Mutating a Minibinder Against Archaeal CutA

The surface that the binder covered on CutA, an archaeal divalent-cation tolerance protein, was built mainly from beta strands, with a helix and loops alongside. It offered exposed backbone for hydrogen bonding, aliphatic and aromatic side chains for packing, and several charged groups.

Target sequence: MKQEDLLIILTTFGDRKDAERISKELLRKKLCACIQLIKISCSLYWWRNKIESSEEWLCIIKTRLGLYKKLEEELSNCHPYKTPEIVSIKAEEVSSEYLEWLYSVVR

Starting sequence of the 75-residue binder: RRYLLFVLKAEKEEVEYEGPYGRKLLPFSIIVNADSIEEAVKKALEEAKKRGVKPAKITVIDLDDEGRSESLFLN

Predicted structure:
């Protein structure tokens, strides 16, 4: 039974070239339908009781729920960070036309 | 300047061990007008306190920075 849900995955990279390279690989493998790359002005995080900052690139990945496991495995294997940031968001509502397109282009 | 801030929390209680990495949840995002990133972050932290959210990471995106994004598709 197909999953009918759109899954949005957020992940970050410290280098634009890595973000682009890995995004194109995910698309080539049809693990996702599209990706937006966004420059993050500043990422702030709490680490060892301190606030640290860095410049990062955000990937917004759109895929179907049934591909999550394969996509997570690919990100973990290819991502330059040993433990990459992965945030998944299940879309509450999606236009049927967009969802049909997404299912037509992914595995 | 308009800033979009993603206020992220750790999926697990061990947020300090993973630092900027690892699985996160996105309880909310907020758009603020601010004169600096510091001011924008203060506004997001106030909102997190009101919601009872303990942030692990805050991602700041400058909405007035044109050309920051690119869309990639399958052929």
């Amino acid at each position: 039974m197909k999953q009918e849900d759109l899954l949005i995955i957020l992940t970050t990279f410290g280098d634009r070239k890595d973000a682009e390279r890995i995004s194109k690989e995910l698309l080539r493998k049809k693990l996702c339908a599209c990706i937006q790359l966004i420059k993050i002005s500043c990422s702030l995080y709490w680490w060892r009781n301190k606030i640290e900052s860095s410049e990062e690139w955000l990937c917004i990945i759109k895929t179907r729920l049934g591909l999550y496991k394969k996509l997570e495995e690919e990100l973990s294997n290819c991502h330059p960070y040993k433990t990459p940031e992965i945030v998944s968001i299940k879309a509450e509502e999606v236009s049927s036309e967009y969802l049909e397109w997404l299912y037509s282009v992914v595995r | 300047r308009r800033y979009l801030l993603f206020v992220l929390k750790a999926e697990k209680e061990e947020v300090e061990y993973e630092g900027p990495y690892g699985r996160k949840l996105l309880p909310f995002s907020i758009i603020v007008n601010a004169d600096s990133i510091e001011e924008a972050v203060k506004k997001a932290l106030e909102e997190a306190k009101k919601r009872g959210v303990k942030p692990a990471k805050i991602t700041v995106i400058d909405l007035d920075d044109e050309g920051r994004s690119e869309s990639l598709f399958l052929n």

In the starting model, the binder's third and fourth strands paired with the target's backbone between Ile35 and Trp46, while the binder loop around Pro20 reached the target's Tyr45, Tyr81 and Thr83. Each step was compared with the baseline, the best design up to that point. All structures and outcomes were computed, so they are predictions rather than laboratory measurements.

The first step, Leu45Ser/Arg68Glu, was predicted to weaken binding. Leu45, in the binder's first helix, had rested against the target's Trp46, and the small, polar serine kept no stable contact. In a binder loop, Glu68 preserved the backbone hydrogen bond to the target's Lys39, formed a salt bridge with its Arg16 and touched its Trp57. The lost hydrophobic contact may have outweighed these gains, although neither mutation was tried alone.

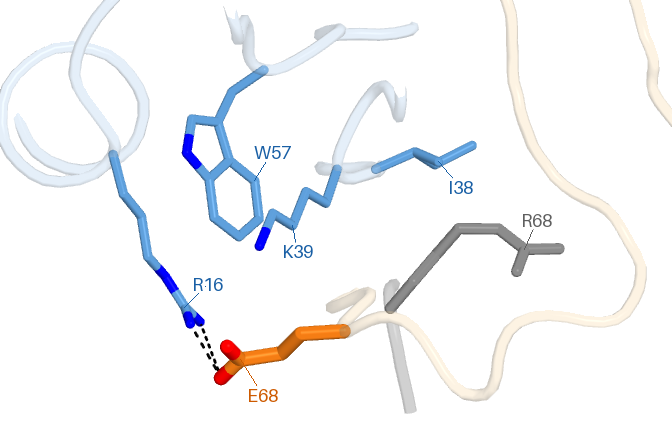
Arg68Glu beside the target's Arg16, Lys39 and Trp57, with the old side chain gray, the new one orange and target residues blue. Only one of the repeated predictions is pictured each time, with dashes for its possible hydrogen bonds; the description keeps to bonds found in a majority of the models.

With Glu18Asp/Lys57Arg/Ile61Leu, the modelled interface deteriorated. Each mutation was conservative, yet the binder could no longer be placed reliably. Its Glu18 had only grazed the target's Trp47, but the other two residues lay in the third strand: Lys57 had formed salt bridges with the target's Glu56 and Glu85, and Ile61 had packed against the target's Ile38. Side-chain shape may matter along this strand even when charge and hydrophobicity are preserved.

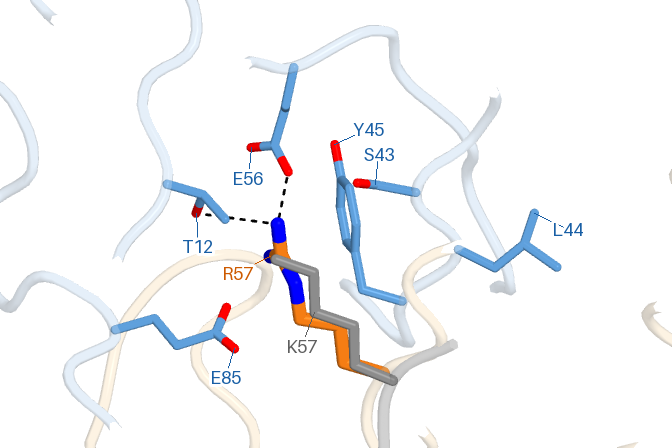
Lys57Arg with the target's Tyr45, Glu56 and Glu85.

Glu16Val/Ile58Tyr was predicted to weaken binding greatly. Again, no dependable arrangement of the complex emerged. The binder's Glu16 had been peripheral, whereas its Ile58 had paired with the backbone of the target's Leu44 and leaned on the target's Trp46. A rigid aromatic ring might fit poorly there, though the valine's share of the effect was unknown.

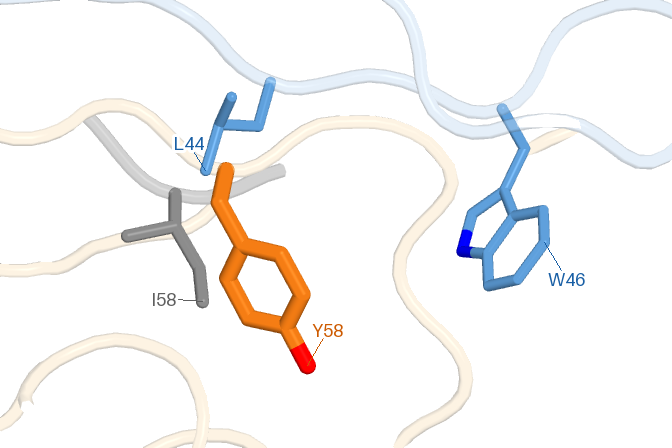
Ile58Tyr next to the target's Leu44 and Trp46.

Thr59Glu improved the modelled interface and became the baseline. In the binder's third strand, glutamate packed against the target's Ile40 as threonine had, but it also brought a negative charge near the target's Glu56 and Glu85, which would ordinarily be unfavorable. The binder's Lys57 stopped packing on that Glu85, and its Asp62 lost a hydrogen bond to the target's Ser41. These contacts did not explain the gain.

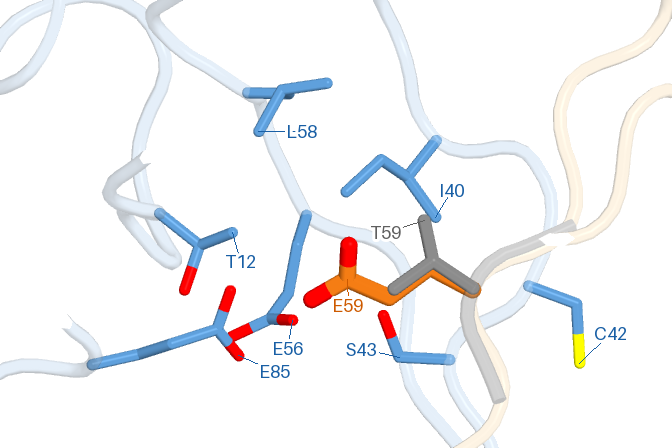
Thr59Glu among the target's Ile40, Glu56 and Glu85.

Next, Tyr21Arg/Ser69Pro was predicted to strengthen binding, and both loop mutations were carried forward. The binder's Tyr21 had touched the target's Trp47, Tyr81 and Thr83, of which arginine retained only Tyr81. Pro69 settled against the target's Ile38, which serine had merely brushed. The binder's Val60 and Asp62 gained hydrogen bonds to the target's Ser41, while its Glu70 lost a salt bridge with the target's Arg16. Proline's rigid, nonpolar ring may have helped seat the neighboring strands, but its contribution was not isolated.

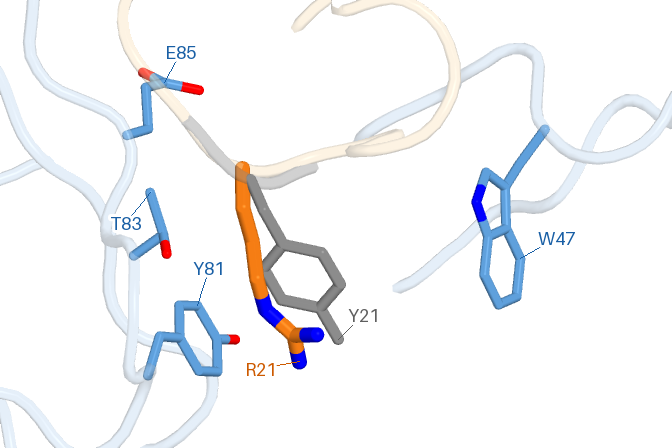
Tyr21Arg near the target's Trp47, Tyr81 and Thr83.

Arg21Asn left the modelled interface essentially unchanged, and the baseline stood. The shorter, neutral side chain traded contact with the target's Tyr81 for contact with its Thr83, suggesting that this loop position did not need a positive charge.

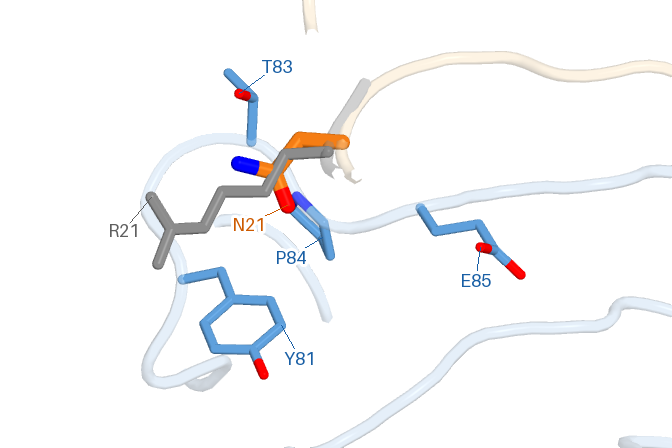
Arg21Asn beside the target's Tyr81 and Thr83.

The modelled interface deteriorated with Pro69Met. Methionine reached the target's Gln36 as well as Ile38, and the salt bridge from the binder's Glu70 to the target's Arg16 returned. However, the binder's Val41, Val60 and Gly22 lost interactions with the target's Leu44, Ser41 and Ile86, respectively. Proline's value may therefore have lain in restraining the backbone, which a flexible side chain cannot do.

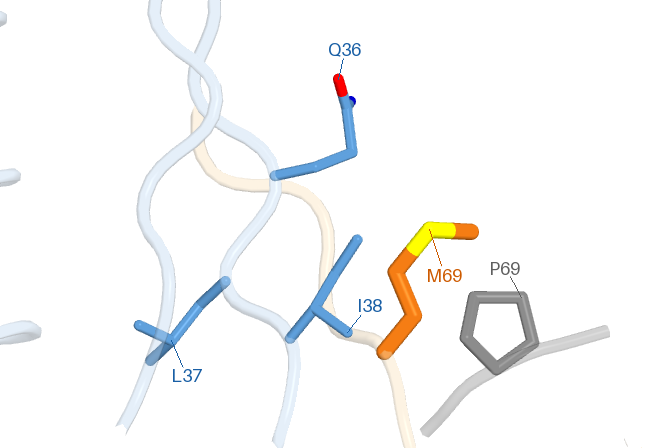
Pro69Met with the target's Gln36, Leu37 and Ile38, the old binder being laid onto the new pose.

Arg21Asn/Lys24Tyr/Ile58Met was predicted to strengthen binding and became the new baseline. The binder's Asn21 now hydrogen-bonded to the backbone of the target's Lys82 and Thr83. Tyr24 lay against the target's Glu85, replacing the lysine's backbone bond to the target's Ile86. Met58 preserved the strand pairing and packed against the target's Leu44 as well as Trp46, perhaps because an unbranched, flexible chain could adapt to both. Since Arg21Asn alone had been neutral, the gain probably required at least one of its companions.

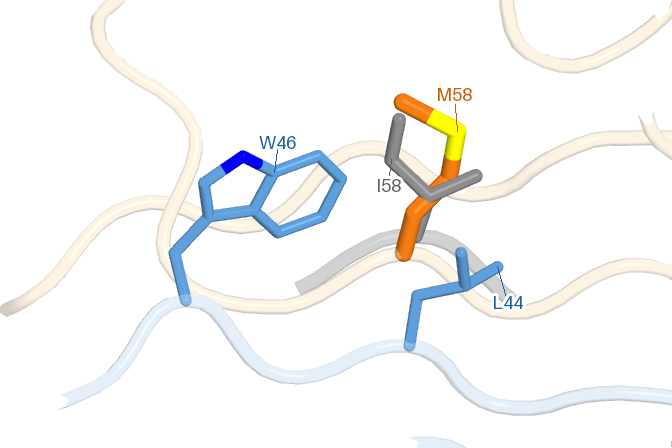
Ile58Met against the target's Leu44 and Trp46.

Phe6Val/Leu8Glu/Glu16Gln made the modelled interface deteriorate sharply. In the binder's first strand, Phe6 had covered the target's Leu10 and Leu58, and the smaller valine held on to neither. Glu8 replaced leucine's packing against the target's Glu85 with an encounter between like charges. Gln16 stayed on the target's Trp47 and added a hydrogen bond to the backbone of its Arg48, so the two strand mutations were the likelier causes.

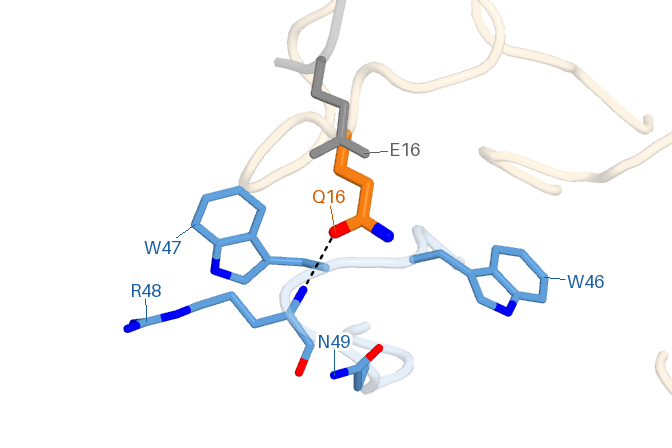
Glu16Gln near the target's Trp47 and Arg48.

Glu70Leu was predicted to weaken binding. In the baseline, this binder loop residue hydrogen-bonded to the backbone of the target's Lys39 and packed against both that lysine and the target's Trp57. Leucine kept the interactions with Lys39 but not with Trp57. Losing that contact, together with a negative charge beside a lysine, could account for the result.

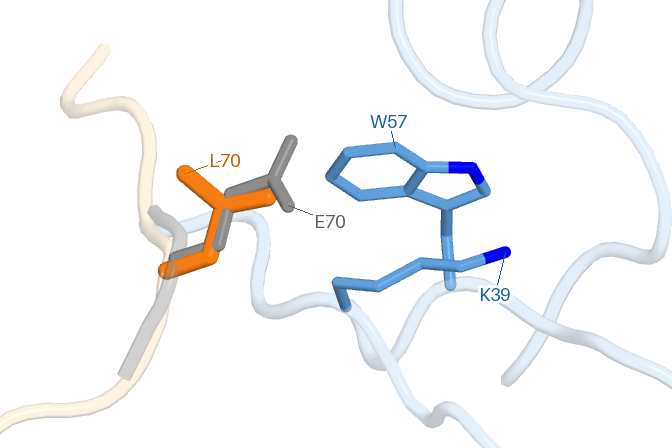
Glu70Leu beside the target's Lys39 and Trp57.

Under Glu70Arg, the modelled interface also deteriorated. Arginine retained only the backbone bond to the target's Lys39, and the binder's Leu72 stopped packing against the target's Glu20 and Leu37. Because a nonpolar and a positive replacement both lost contact with the target's Trp57, glutamate's shape and charge appeared to suit this site.

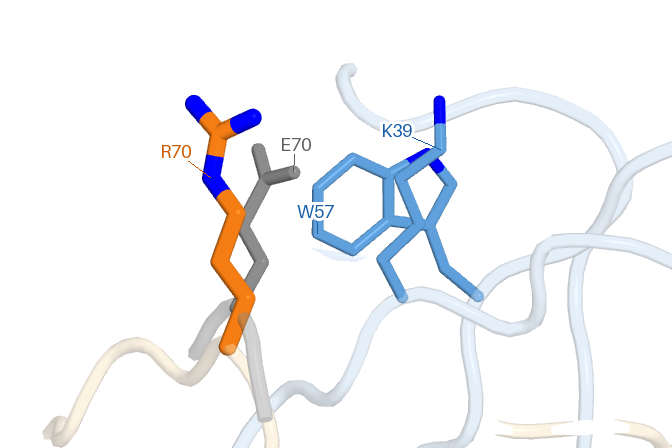
Glu70Arg with the target's Lys39 and Trp57.

Predicted binding weakened after Pro20Phe. Proline had nestled against the target's Tyr45 and Tyr81, but phenylalanine found no lasting partner. The binder's Glu16 and Glu18 also left the target's Trp47, and its Tyr17 left the target's Thr83. The larger ring, or the loss of proline's backbone restraint, seemed to have disturbed the whole loop.

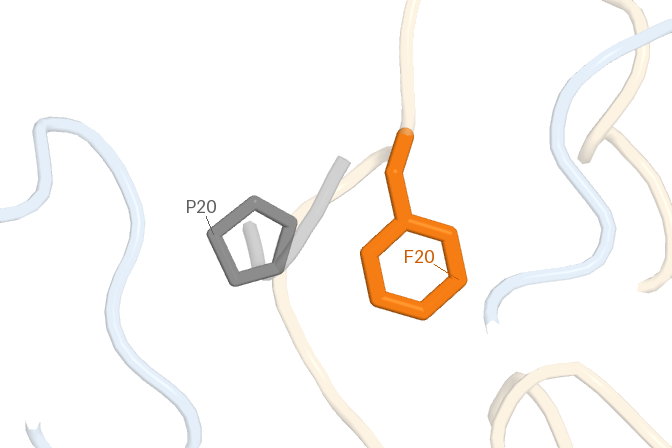
Pro20Phe, with the old binder laid onto the new pose and no target residue close enough to draw.

Leu26Met/Leu74Arg was predicted to weaken binding substantially. Met26 turned a marginal loop contact into packing against the target's Leu10, although the binder's Phe6 lost its own contact there. Leu74, in the fourth strand, had paired with the backbone of the target's Ile35 and packed on its Leu37, and arginine did neither. A charged residue on this nonpolar patch plausibly loosened the strand, but the two mutations were not separated.

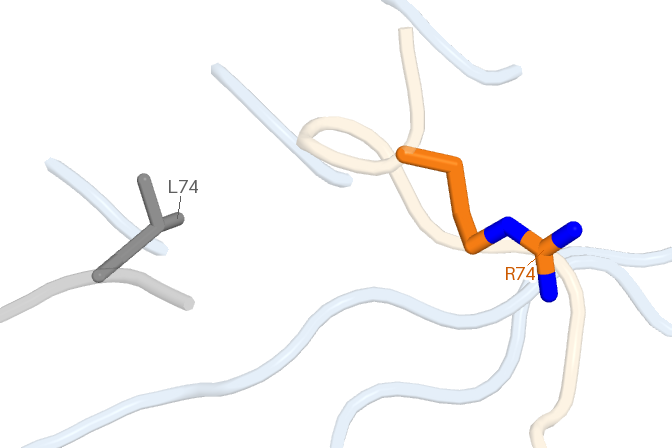
Leu74Arg, shown with the old binder laid onto the new pose and no target residue within drawing range.

Ile61Glu caused a large deterioration of the modelled interface. Isoleucine had packed against the target's Ile38 and Ile40, and with glutamate in its place the binder's position became uncertain. The likely reason was the cost of putting a carboxylate against two hydrocarbon side chains.

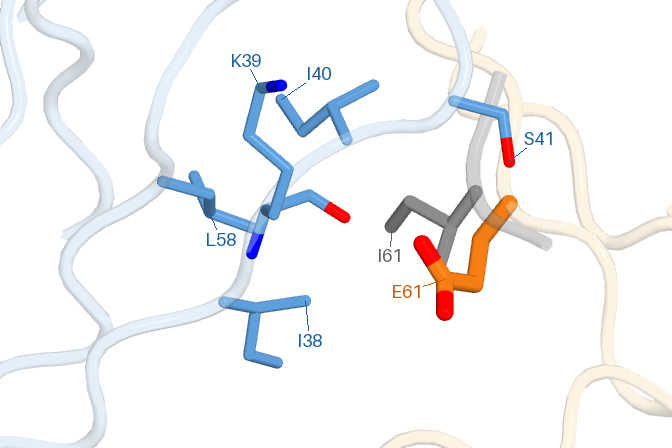
Ile61Glu beside the target's Ile38 and Ile40.

With Pro20Val/Glu59Tyr/Glu70Trp, predicted binding fell steeply. Val20 kept proline's contacts and added the target's Glu56. Tyr59 removed the like-charge pairing, spread across the target's Thr12, Ile40 and Leu58, and hydrogen-bonded to its Glu85. Trp70, however, exchanged the target's Lys39 and Trp57 for its Ile38, and the binder's Met58, Val60 and Ile61 each lost an interaction. The bulky rings may have displaced the third strand, so that richer local contacts came at the expense of the overall fit.

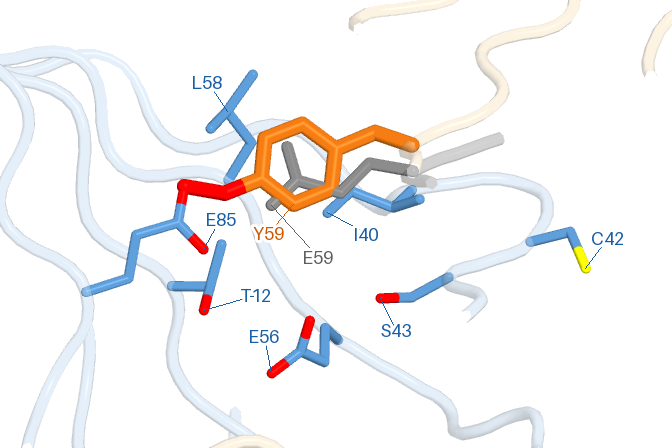
Glu59Tyr among the target's Thr12, Ile40, Leu58 and Glu85.

Gly19Ser made no appreciable difference to the modelled interface and was not kept. Glycine in this binder loop had scarcely reached the target's Tyr45 and Glu52, whereas serine packed against the first and hydrogen-bonded to the second. An exposed hydrogen bond competes with water, which may explain why it added so little.

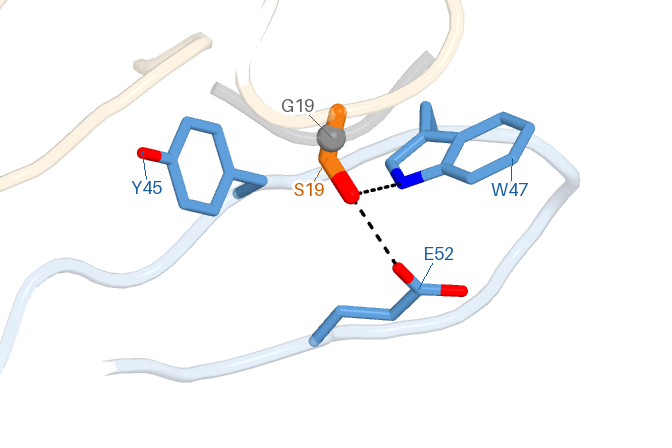
Gly19Ser near the target's Tyr45 and Glu52.

The best design overall came from the eighth step and differed from the start by Tyr21Asn/Lys24Tyr/Ile58Met/Thr59Glu/Ser69Pro. Its interface was modelled with confidence, and it was predicted to bind far more strongly than the starting design.

Final sequence: RRYLLFVLKAEKEEVEYEGPNGRYLLPFSIIVNADSIEEAVKKALEEAKKRGVKPAKMEVIDLDDEGRPESLFLN

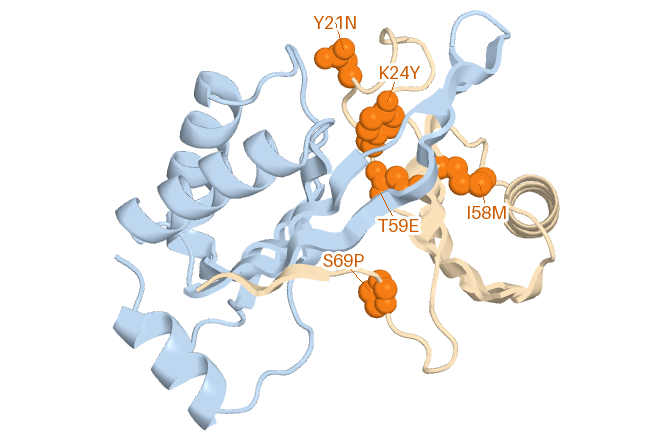
The whole final complex, with the target pale blue, the binder pale orange and side chains that differ from the start shown as orange spheres.

The predictions favored a binder that paired its backbone with the target's strands from Ile35 to Trp46 and covered the adjoining nonpolar side chains. The clearest preference was for a hydrophobic residue at binder position 61, against the target's Ile38 and Ile40. Combined mutations also pointed to Phe6 over the target's Leu10 and Leu58, Leu45 and a flexible Met58 against its Trp46, and Leu74 on its Leu37. In the binder's loops, the predictions favored proline at positions 20 and 69, and glutamate at 70 beside the target's Lys39 and Trp57. Binder position 21 was more tolerant, Lys57 supplied salt bridges to the target's Glu56 and Glu85, and Glu59 was preferred to threonine despite those same acidic neighbors. The changes to avoid, on these predictions, were charges on nonpolar patches, smaller residues at hydrophobic contacts, and bulky replacements that disturbed the loops or the strand pairing.